The surface covered by the binder, on a nucleotidyltransferase family protein from Planctomycetia, consisted of neighbouring helices and the loops beside them. It combined a hydrophobic patch, a loop bearing a methionine and a border of charged side chains.

The target sequence was: MISTRQVYRMLGNETLWDLAHDCHAALQQTEIPYAVAGDVAVCLHGYRRNTVDLDLLVRAVDQAQIKTAFESQGFTWAAEQQEFRSADGIPVHFLFAGERSGPGAEARFPDPAEQKNLTIVDGLQTLSLARLIETKLASGEGNMRRTHKDFADVVELIAIHGLRSEYARHLHKSIRKTFRELVKTVR

The starting design, a 66-residue minibinder that met this surface with two helices, was: MSKEEKRKKKKKALLKIFLRVFKKQLKRKFGDGNYSDFSDEEREEALEEEKEFLKSFLSFIDRIDQ

Modelled complex:
């Protein structure tokens, strides 16, 4: 089984992998809770696809501390885009615990300080599989411009992990119907 | 069931999912009102959302059929 690092090397994107570990080190050193989210999280959970940015789930109360930690590591804040940029210009986007996972969603981003919401893959803290699927479905249900990408990611994760309809019990109730319907299309 | 019949049934099920999601998104953006009650601006916005729905569904089908 090849590691996620090896996947990004093969795709010519080892810089994104290095960036994720640089962020991990900065946040770990300052004891700021975080989780890798978004497309990198999908890759960490086994659906090997390329992406061009890094999404980090953090707590809003830690923003000032995160800014200080990242700026000390050479990141710059792009106020107009509301994102940090690495020294190489790669965007780092923040998602905030407690905010809705998509427009109109009942499901909210989980608290990265709670260990039950996390798993460790290849040295990075990322969302548990359930929390990742939940946030992807909520995102895709809220925005038609996202639906095809987010639902496709979930379909692939269902296939890779052999998930069945009863897995819906681990997900927010507002997205369980959509999850069960997608499971039926995989089988 | 033939391979082609299986594909059609799968696509129909996926379309049903996407239509339910799209209807929910429209209701959130435009409320419960009838199309006949929309302003010209609201109708133009609704048409753009219908175009996005079609793009999203076709892209999804393309991704999962590979």
């Amino acid at each position: 089984m090849i590691s996620t690092r090896q996947v990004y090397r093969m795709l010519g994107n080892e810089t994104l992998w290095d960036l994720a570990h640089d962020c991990h080190a900065a946040l770990q050193q300052t004891e700021i809770p975080y989780a890798v989210a978004g497309d990198v999280a999908v890759c960490l959970h086994g659906y090997r696809r390329n992406t061009v940015d890094l999404d980090l789930l953090v707590r809003a109360v830690d923003q000032a501390q995160i800014k200080t930690a990242f700026e000390s590591q050479g990141f710059t804040w792009a106020a107009e885009q509301q994102e940090f940029r690495s020294a190489d210009g790669i965007p780092v986007h923040f998602l905030f615990a407690g905010e809705r996972s998509g427009p109109g969603a009942e499901a909210r981003f989980p608290d990265p300080a709670e260990q039950k919401n996390l798993t460790i893959v290849d040295g990075l803290q990322t969302l548990s599989l359930a929390r990742l699927i939940e946030t992807k479905l909520a995102s895709g249900e809220g925005n038609m411009r996202r639906t095809h990408k987010d639902f496709a990611d979930v379909v692939e994760l269902i296939a890779i992990h052999g998930l069945r309809s009863e897995y819906a019990r681990h997900l927010h109730k507002s997205i369980r119907k959509t999850f069960r319907e997608l499971v039926k299309t995989v089988r | 069931m033939s391979k082609e019949e299986k594909r059609k049934k799968k696509k129909k099920a996926l379309l049903k999912i996407f239509l339910r999601v799209f209807k929910k998104q429209l209701k959130r953006k435009f409320g419960d009102g009838n199309y006949s009650d929309f302003s010209d601006e609201e109708r133009e916005e609704a048409l753009e959302e219908e175009k996005e729905f079609l793009k999203s569904f076709l892209s999804f089908i393309d991704r999962i059929d590979q």

Every structure and binding outcome described here came from prediction, with nothing measured experimentally. Mutations were always made in the binder, and residues numbered up to 66 are the binder's unless stated otherwise, while higher numbers are the target's.

When F22L+Q25S+R63E was introduced into the starting design, the predicted complex was weaker. In helix 1, Q25 had lain along the target segment from E141 to M144, hydrogen bonding to the backbone at both ends, whereas serine kept only a contact with M144. L22 still met M144, but E63, in helix 2, gave up arginine's packing against K149 and A152. The lost backbone bonds were a plausible cause, although the three mutations were not separated.

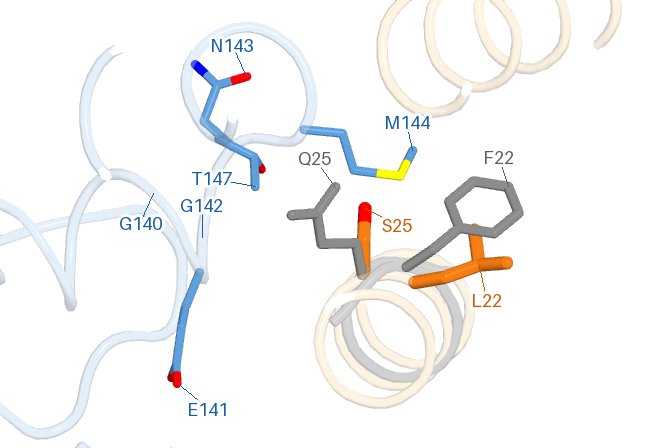
Q25S and F22L beside target residues G140 to M144 and T147, with old side chains in gray, new ones in orange and the target's residues in blue. Only one of the repeated predictions is pictured each time, with dashes for its possible hydrogen bonds; the text counts only contacts that most of the models share.

Carrying F22M+S59K, the binder was predicted to bind worse than the starting design. Methionine at position 22 only grazed the target's M144, on which the phenylalanine had rested, and S56 also lost its packing there. K59 lay against H148 as the serine had, so poorer enclosure of M144 seemed the likelier explanation.

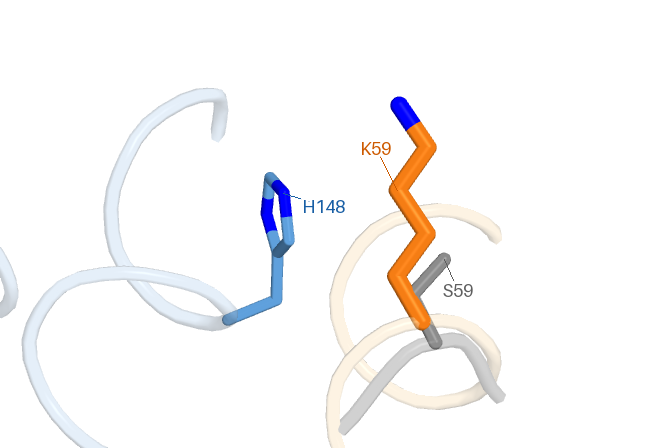
S59K beside the target's H148.

After the mutations K10N+V21N+Q25H, the complex was expected to form far less readily. The original residues spanned helix 1, with K10 against T185, V21 against E141 and F151, and Q25 bonded to the target backbone. The mutant could not be placed reliably on the target, leaving its contacts unknown. A polar asparagine beside F151 and the loss of the glutamine may both have contributed.

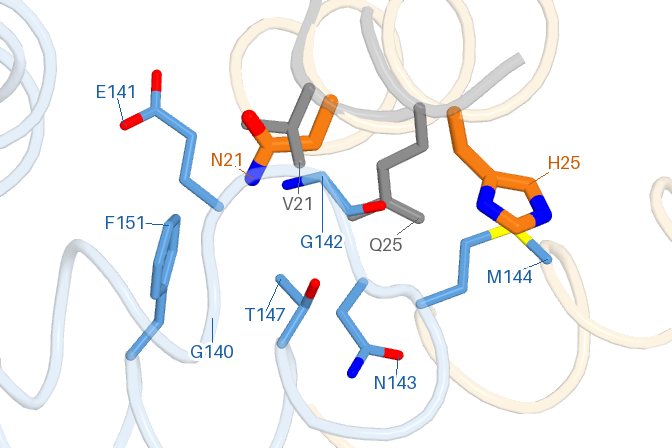
Q25H and V21N with target residues G140 to M144, T147 and F151.

In a word, the prediction for L14M+E49D+S56T was worse. M14 added a contact with L182, but the shorter acid at position 49 lost the salt bridge to R145 and lay against M144. T56 kept serine's hydrogen bond to the M144 backbone but not the one to the H148 backbone. These polar losses in helix 2 may have outweighed the new packing.

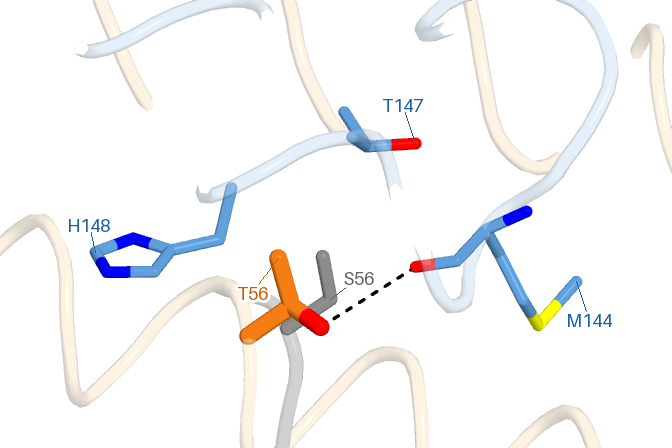
S56T among target residues M144, T147 and H148.

With R63H in place, the binder outperformed the starting design in predicted binding. The arginine, near the end of helix 2, had rested on K149 and A152 and lay close to the target's R49, a like charge. Histidine retained A152 and hydrogen bonded to E156. This smaller, largely neutral side chain probably relieved repulsion while gaining a polar partner. Although the salt bridge from K24 to E141 disappeared, this became the best design so far, and R63H was carried forward.

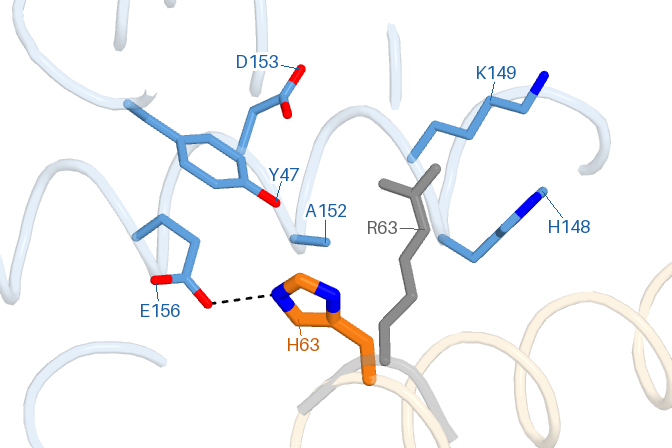
R63H with nearby target residues, including K149, A152 and E156.

When K24R+S56N+I64R was added, the modelled complex was weaker. R24 restored the salt bridge to E141, and N56 hydrogen bonded to H148 and the M144 backbone. However, R64 left V155, which the isoleucine had covered, for the backbone of T185, while F60 lost V155 and H63 lost A152. The new polar contacts apparently did not make up for the lost hydrophobic packing.

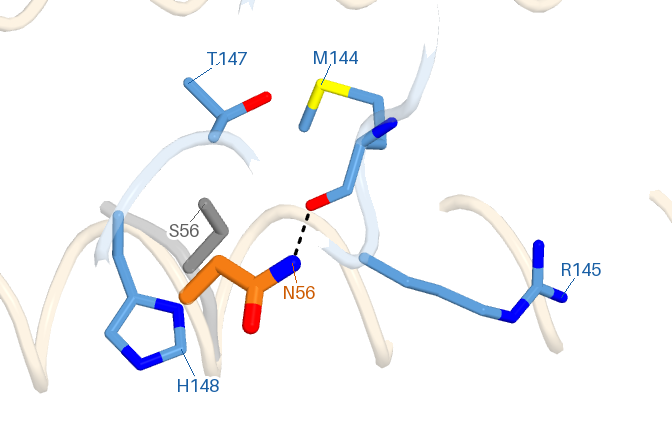
S56N beside target residues M144, R145, T147 and H148.

Carrying F22L+E48I, the binder was predicted to bind far worse than the best design so far. Leucine preserved the contact with M144, and position 48, previously without a stable partner, merely brushed R145. The contacts did not explain so large a decline.

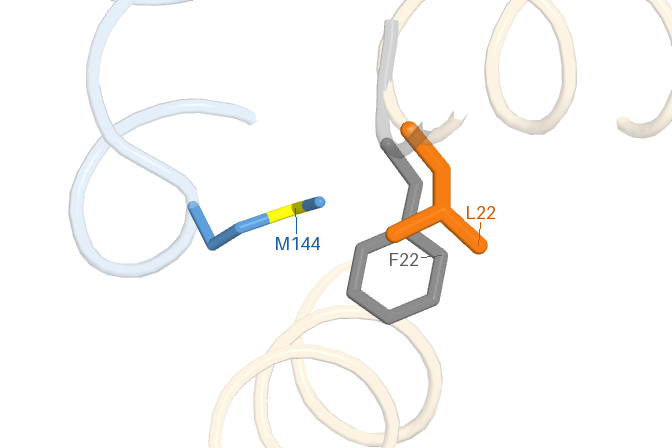
F22L against the target's M144.

Once the binder underwent R20K+R28I, its complex was expected to form far less readily. R20 had made a hydrogen bond to T178 and a salt bridge with E181, yet lysine, despite its equal charge, held no lasting contact. I28 lost arginine's hydrogen bond to the G142 backbone and scarcely reached P103, and nearby Q25 lost its hold on E141 and G142. The reach and multiple hydrogen bond donors of arginine may have mattered at either position.

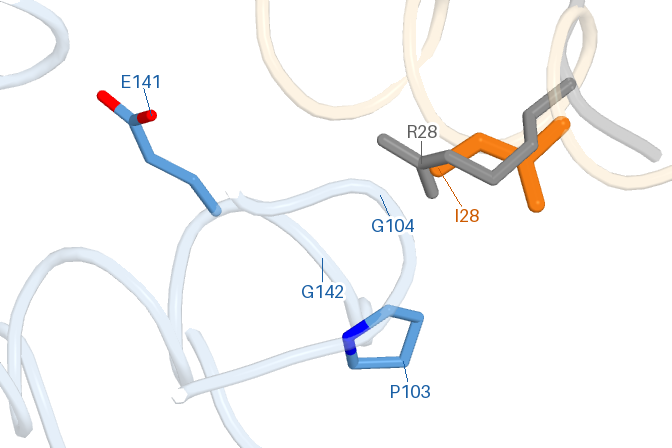
R28I near target residues P103, G104, E141 and G142.

Summed up in a word, the computed outcome of A13V+F18Y+F60L was better. V13 added E181 to alanine's contact with T185. Y18 kept T147, exchanged F151 for M144 and hydrogen bonded to the H148 backbone, which a phenylalanine side chain cannot do. L60 retained H148, F151 and A152 while releasing V155, and I17 gained packing against F151 and L182. The centre of the interface appeared to fit better, although no single mutation could be credited. All three were carried forward.

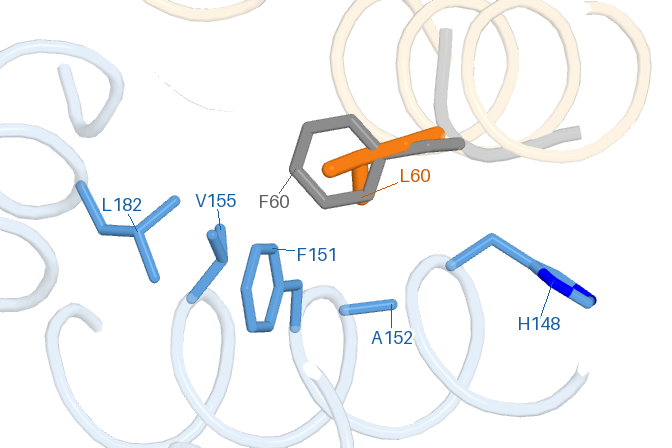
F60L among target residues H148, F151, A152, V155 and L182.

With K11R+V13I+E49A in place, the binder roughly matched the best design so far in predicted binding, and the mutations were not kept. Position 11 had no consistent target contact as either residue, while I13 added K184. Alanine removed the salt bridge from position 49 to R145, but E52 formed one instead, suggesting that the neighbouring acids could substitute for each other.

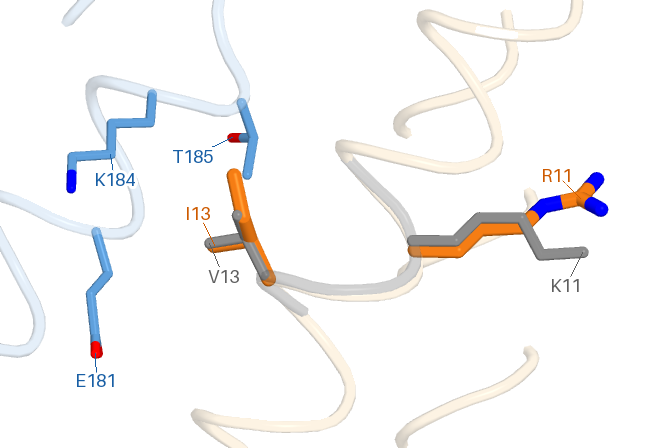
V13I and K11R with target residues E181, K184 and T185.

When Q25F+S56I+S59Y was introduced, the predicted complex was far weaker. Phenylalanine and isoleucine have no side-chain hydrogen bonding groups, and the bonds from Q25 and S56 to the target backbone were lost. Y59 did not maintain serine's contact with H148, and the binder shifted on the target. Bulky replacements seemed poorly suited to a region where the backbone offered polar partners.

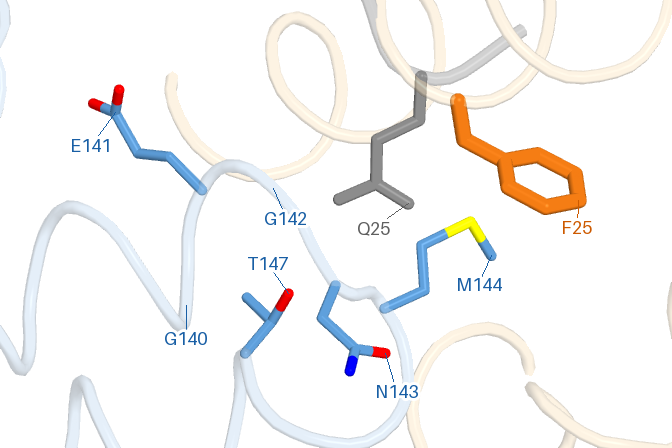
Q25F beside target residues G140 to M144 and T147.

Carrying K10N+I17L, the binder was predicted to bind better than the best design so far. L17 kept the isoleucine's contacts with F151, E181 and L182 and also reached T178, while N10 lay against T185 as the lysine had. Nearby, K9 gained a hydrogen bond to the K184 backbone, V13 moved from T185 to K184, and I64 met T185. Leucine's different branching and greater helix propensity may have helped seat helix 1, but its effect was not isolated. Both mutations were retained.

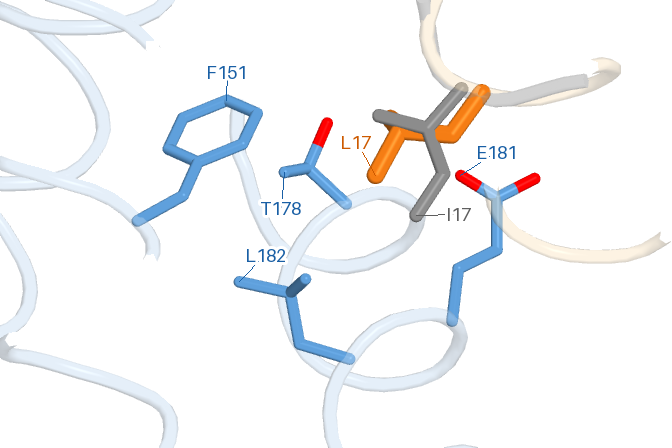
I17L among target residues F151, T178, E181 and L182.

After the single mutation Y18R, the complex was expected to form far less readily. The tyrosine had lain against M144 and T147, whereas arginine found no stable partner, and Q25 also lost its packing against G142 and N143. A flexible, charged side chain was presumably a poor substitute for an aromatic ring in this largely nonpolar site.

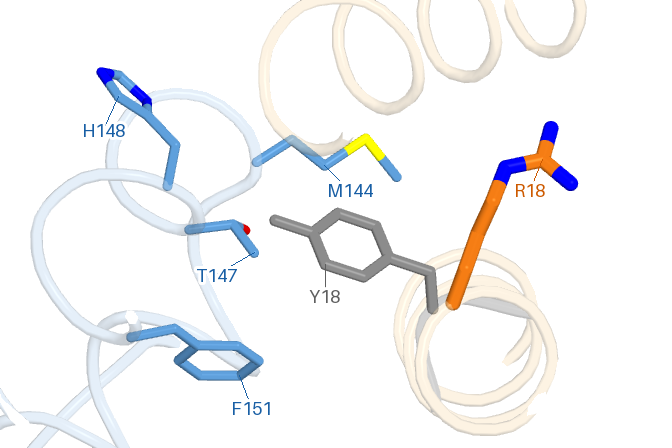
Y18R with target residues M144, T147, H148 and F151.

Put briefly, the prediction for N10D+L14F+E52D was far worse. The local changes looked benign, since D10 still met T185, F14 added L182, and D52 formed a salt bridge with R145. Elsewhere, K9 and V13 lost K184, and L17 lost E181. The larger ring or the new charge may have unsettled helix 1, but the contacts accounted poorly for the size of the effect.

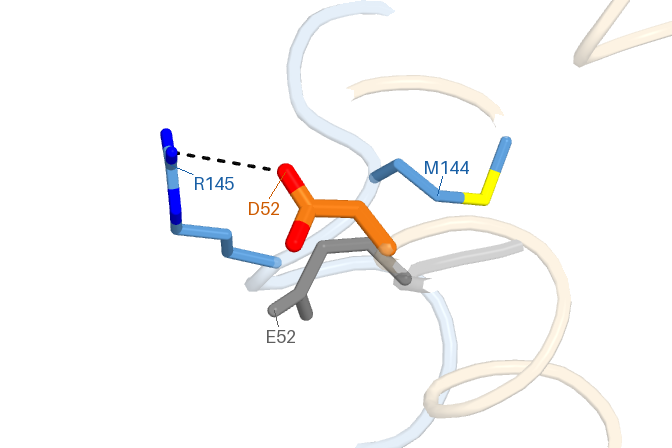
E52D beside target residues M144 and R145.

With V13I+R28F in place, the binder was computed to perform about as well as the best design so far, which remained unchanged. I13 added T185, and F28 preserved the packing against P103 and G104 while losing the hydrogen bond to the G142 backbone. Either that bond was dispensable or the added packing offset its loss.

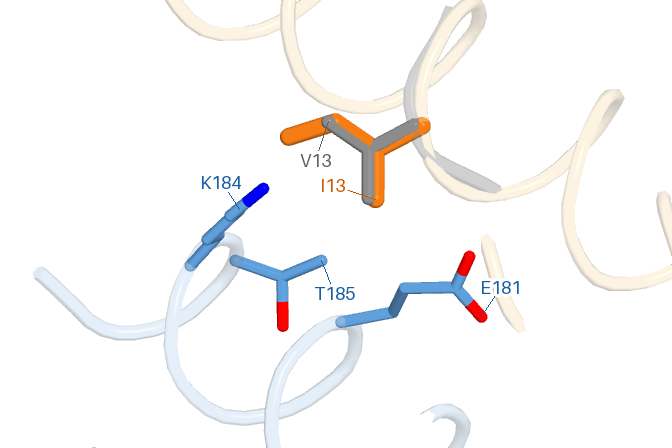
V13I against target residues E181, K184 and T185.

When R28W+H63Q was introduced, the modelled complex was far weaker. Tryptophan made the same contacts as phenylalanine had at position 28, again without the G142 bond. Q63 kept A152 but lost both the packing and the hydrogen bond with E156. That loss was consistent with the earlier gain from histidine, although a penalty from the bulkier tryptophan could not be excluded.

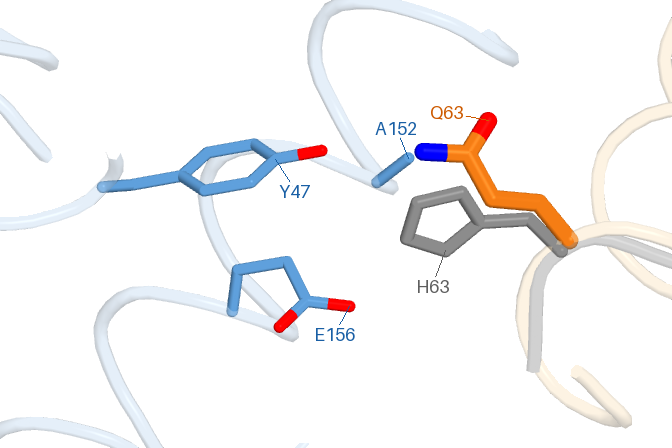
H63Q with target residues Y47, A152 and E156.

The best design overall carried K10N+A13V+I17L+F18Y+F60L+R63H. It was predicted to bind far better than the starting design, and its interface was modelled with confidence.

Its sequence was: MSKEEKRKKNKKVLLKLYLRVFKKQLKRKFGDGNYSDFSDEEREEALEEEKEFLKSFLSLIDHIDQ

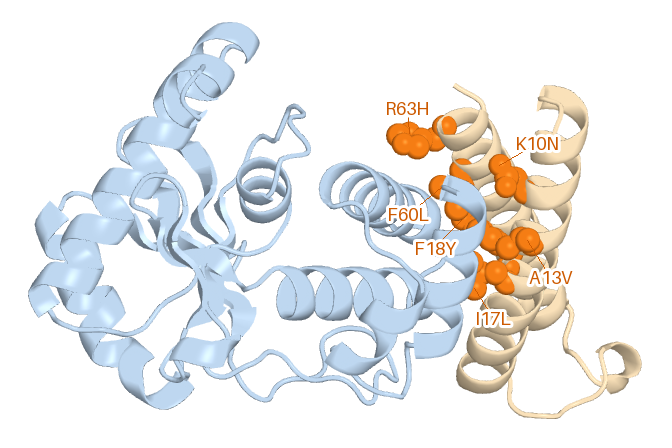
The whole final complex, with the target in pale blue, the binder in pale orange and side chains that differ from the start as orange spheres.

Taken together, the predictions favored a binder that covered the target's M144, F151 and L182 with well-fitted hydrophobic side chains. These were leucine at positions 17 and 60 and aromatic rings at 18 and 22, supported by valine or isoleucine at 13 and isoleucine at 64. Around this centre they favored specific polar partners: glutamine at 25 and serine at 56 for the target backbone between E141 and H148, arginine at 20 for T178 and E181, and histidine at 63 for E156. There appeared to be more latitude at position 11, and at 49 when another acid could pair with R145.

The clearest features to avoid, each isolated by a single mutation, were arginine at 18 and arginine at 63, the latter lying close to positive charge on the target. Designs that replaced R20, F22, Q25 or S56 were also always predicted to bind worse, though each carried other mutations as well. An extra salt bridge from position 24 to E141 appeared in several poorer designs, so the predictions favored preserving central packing and backbone hydrogen bonds over adding charge pairs at the edge.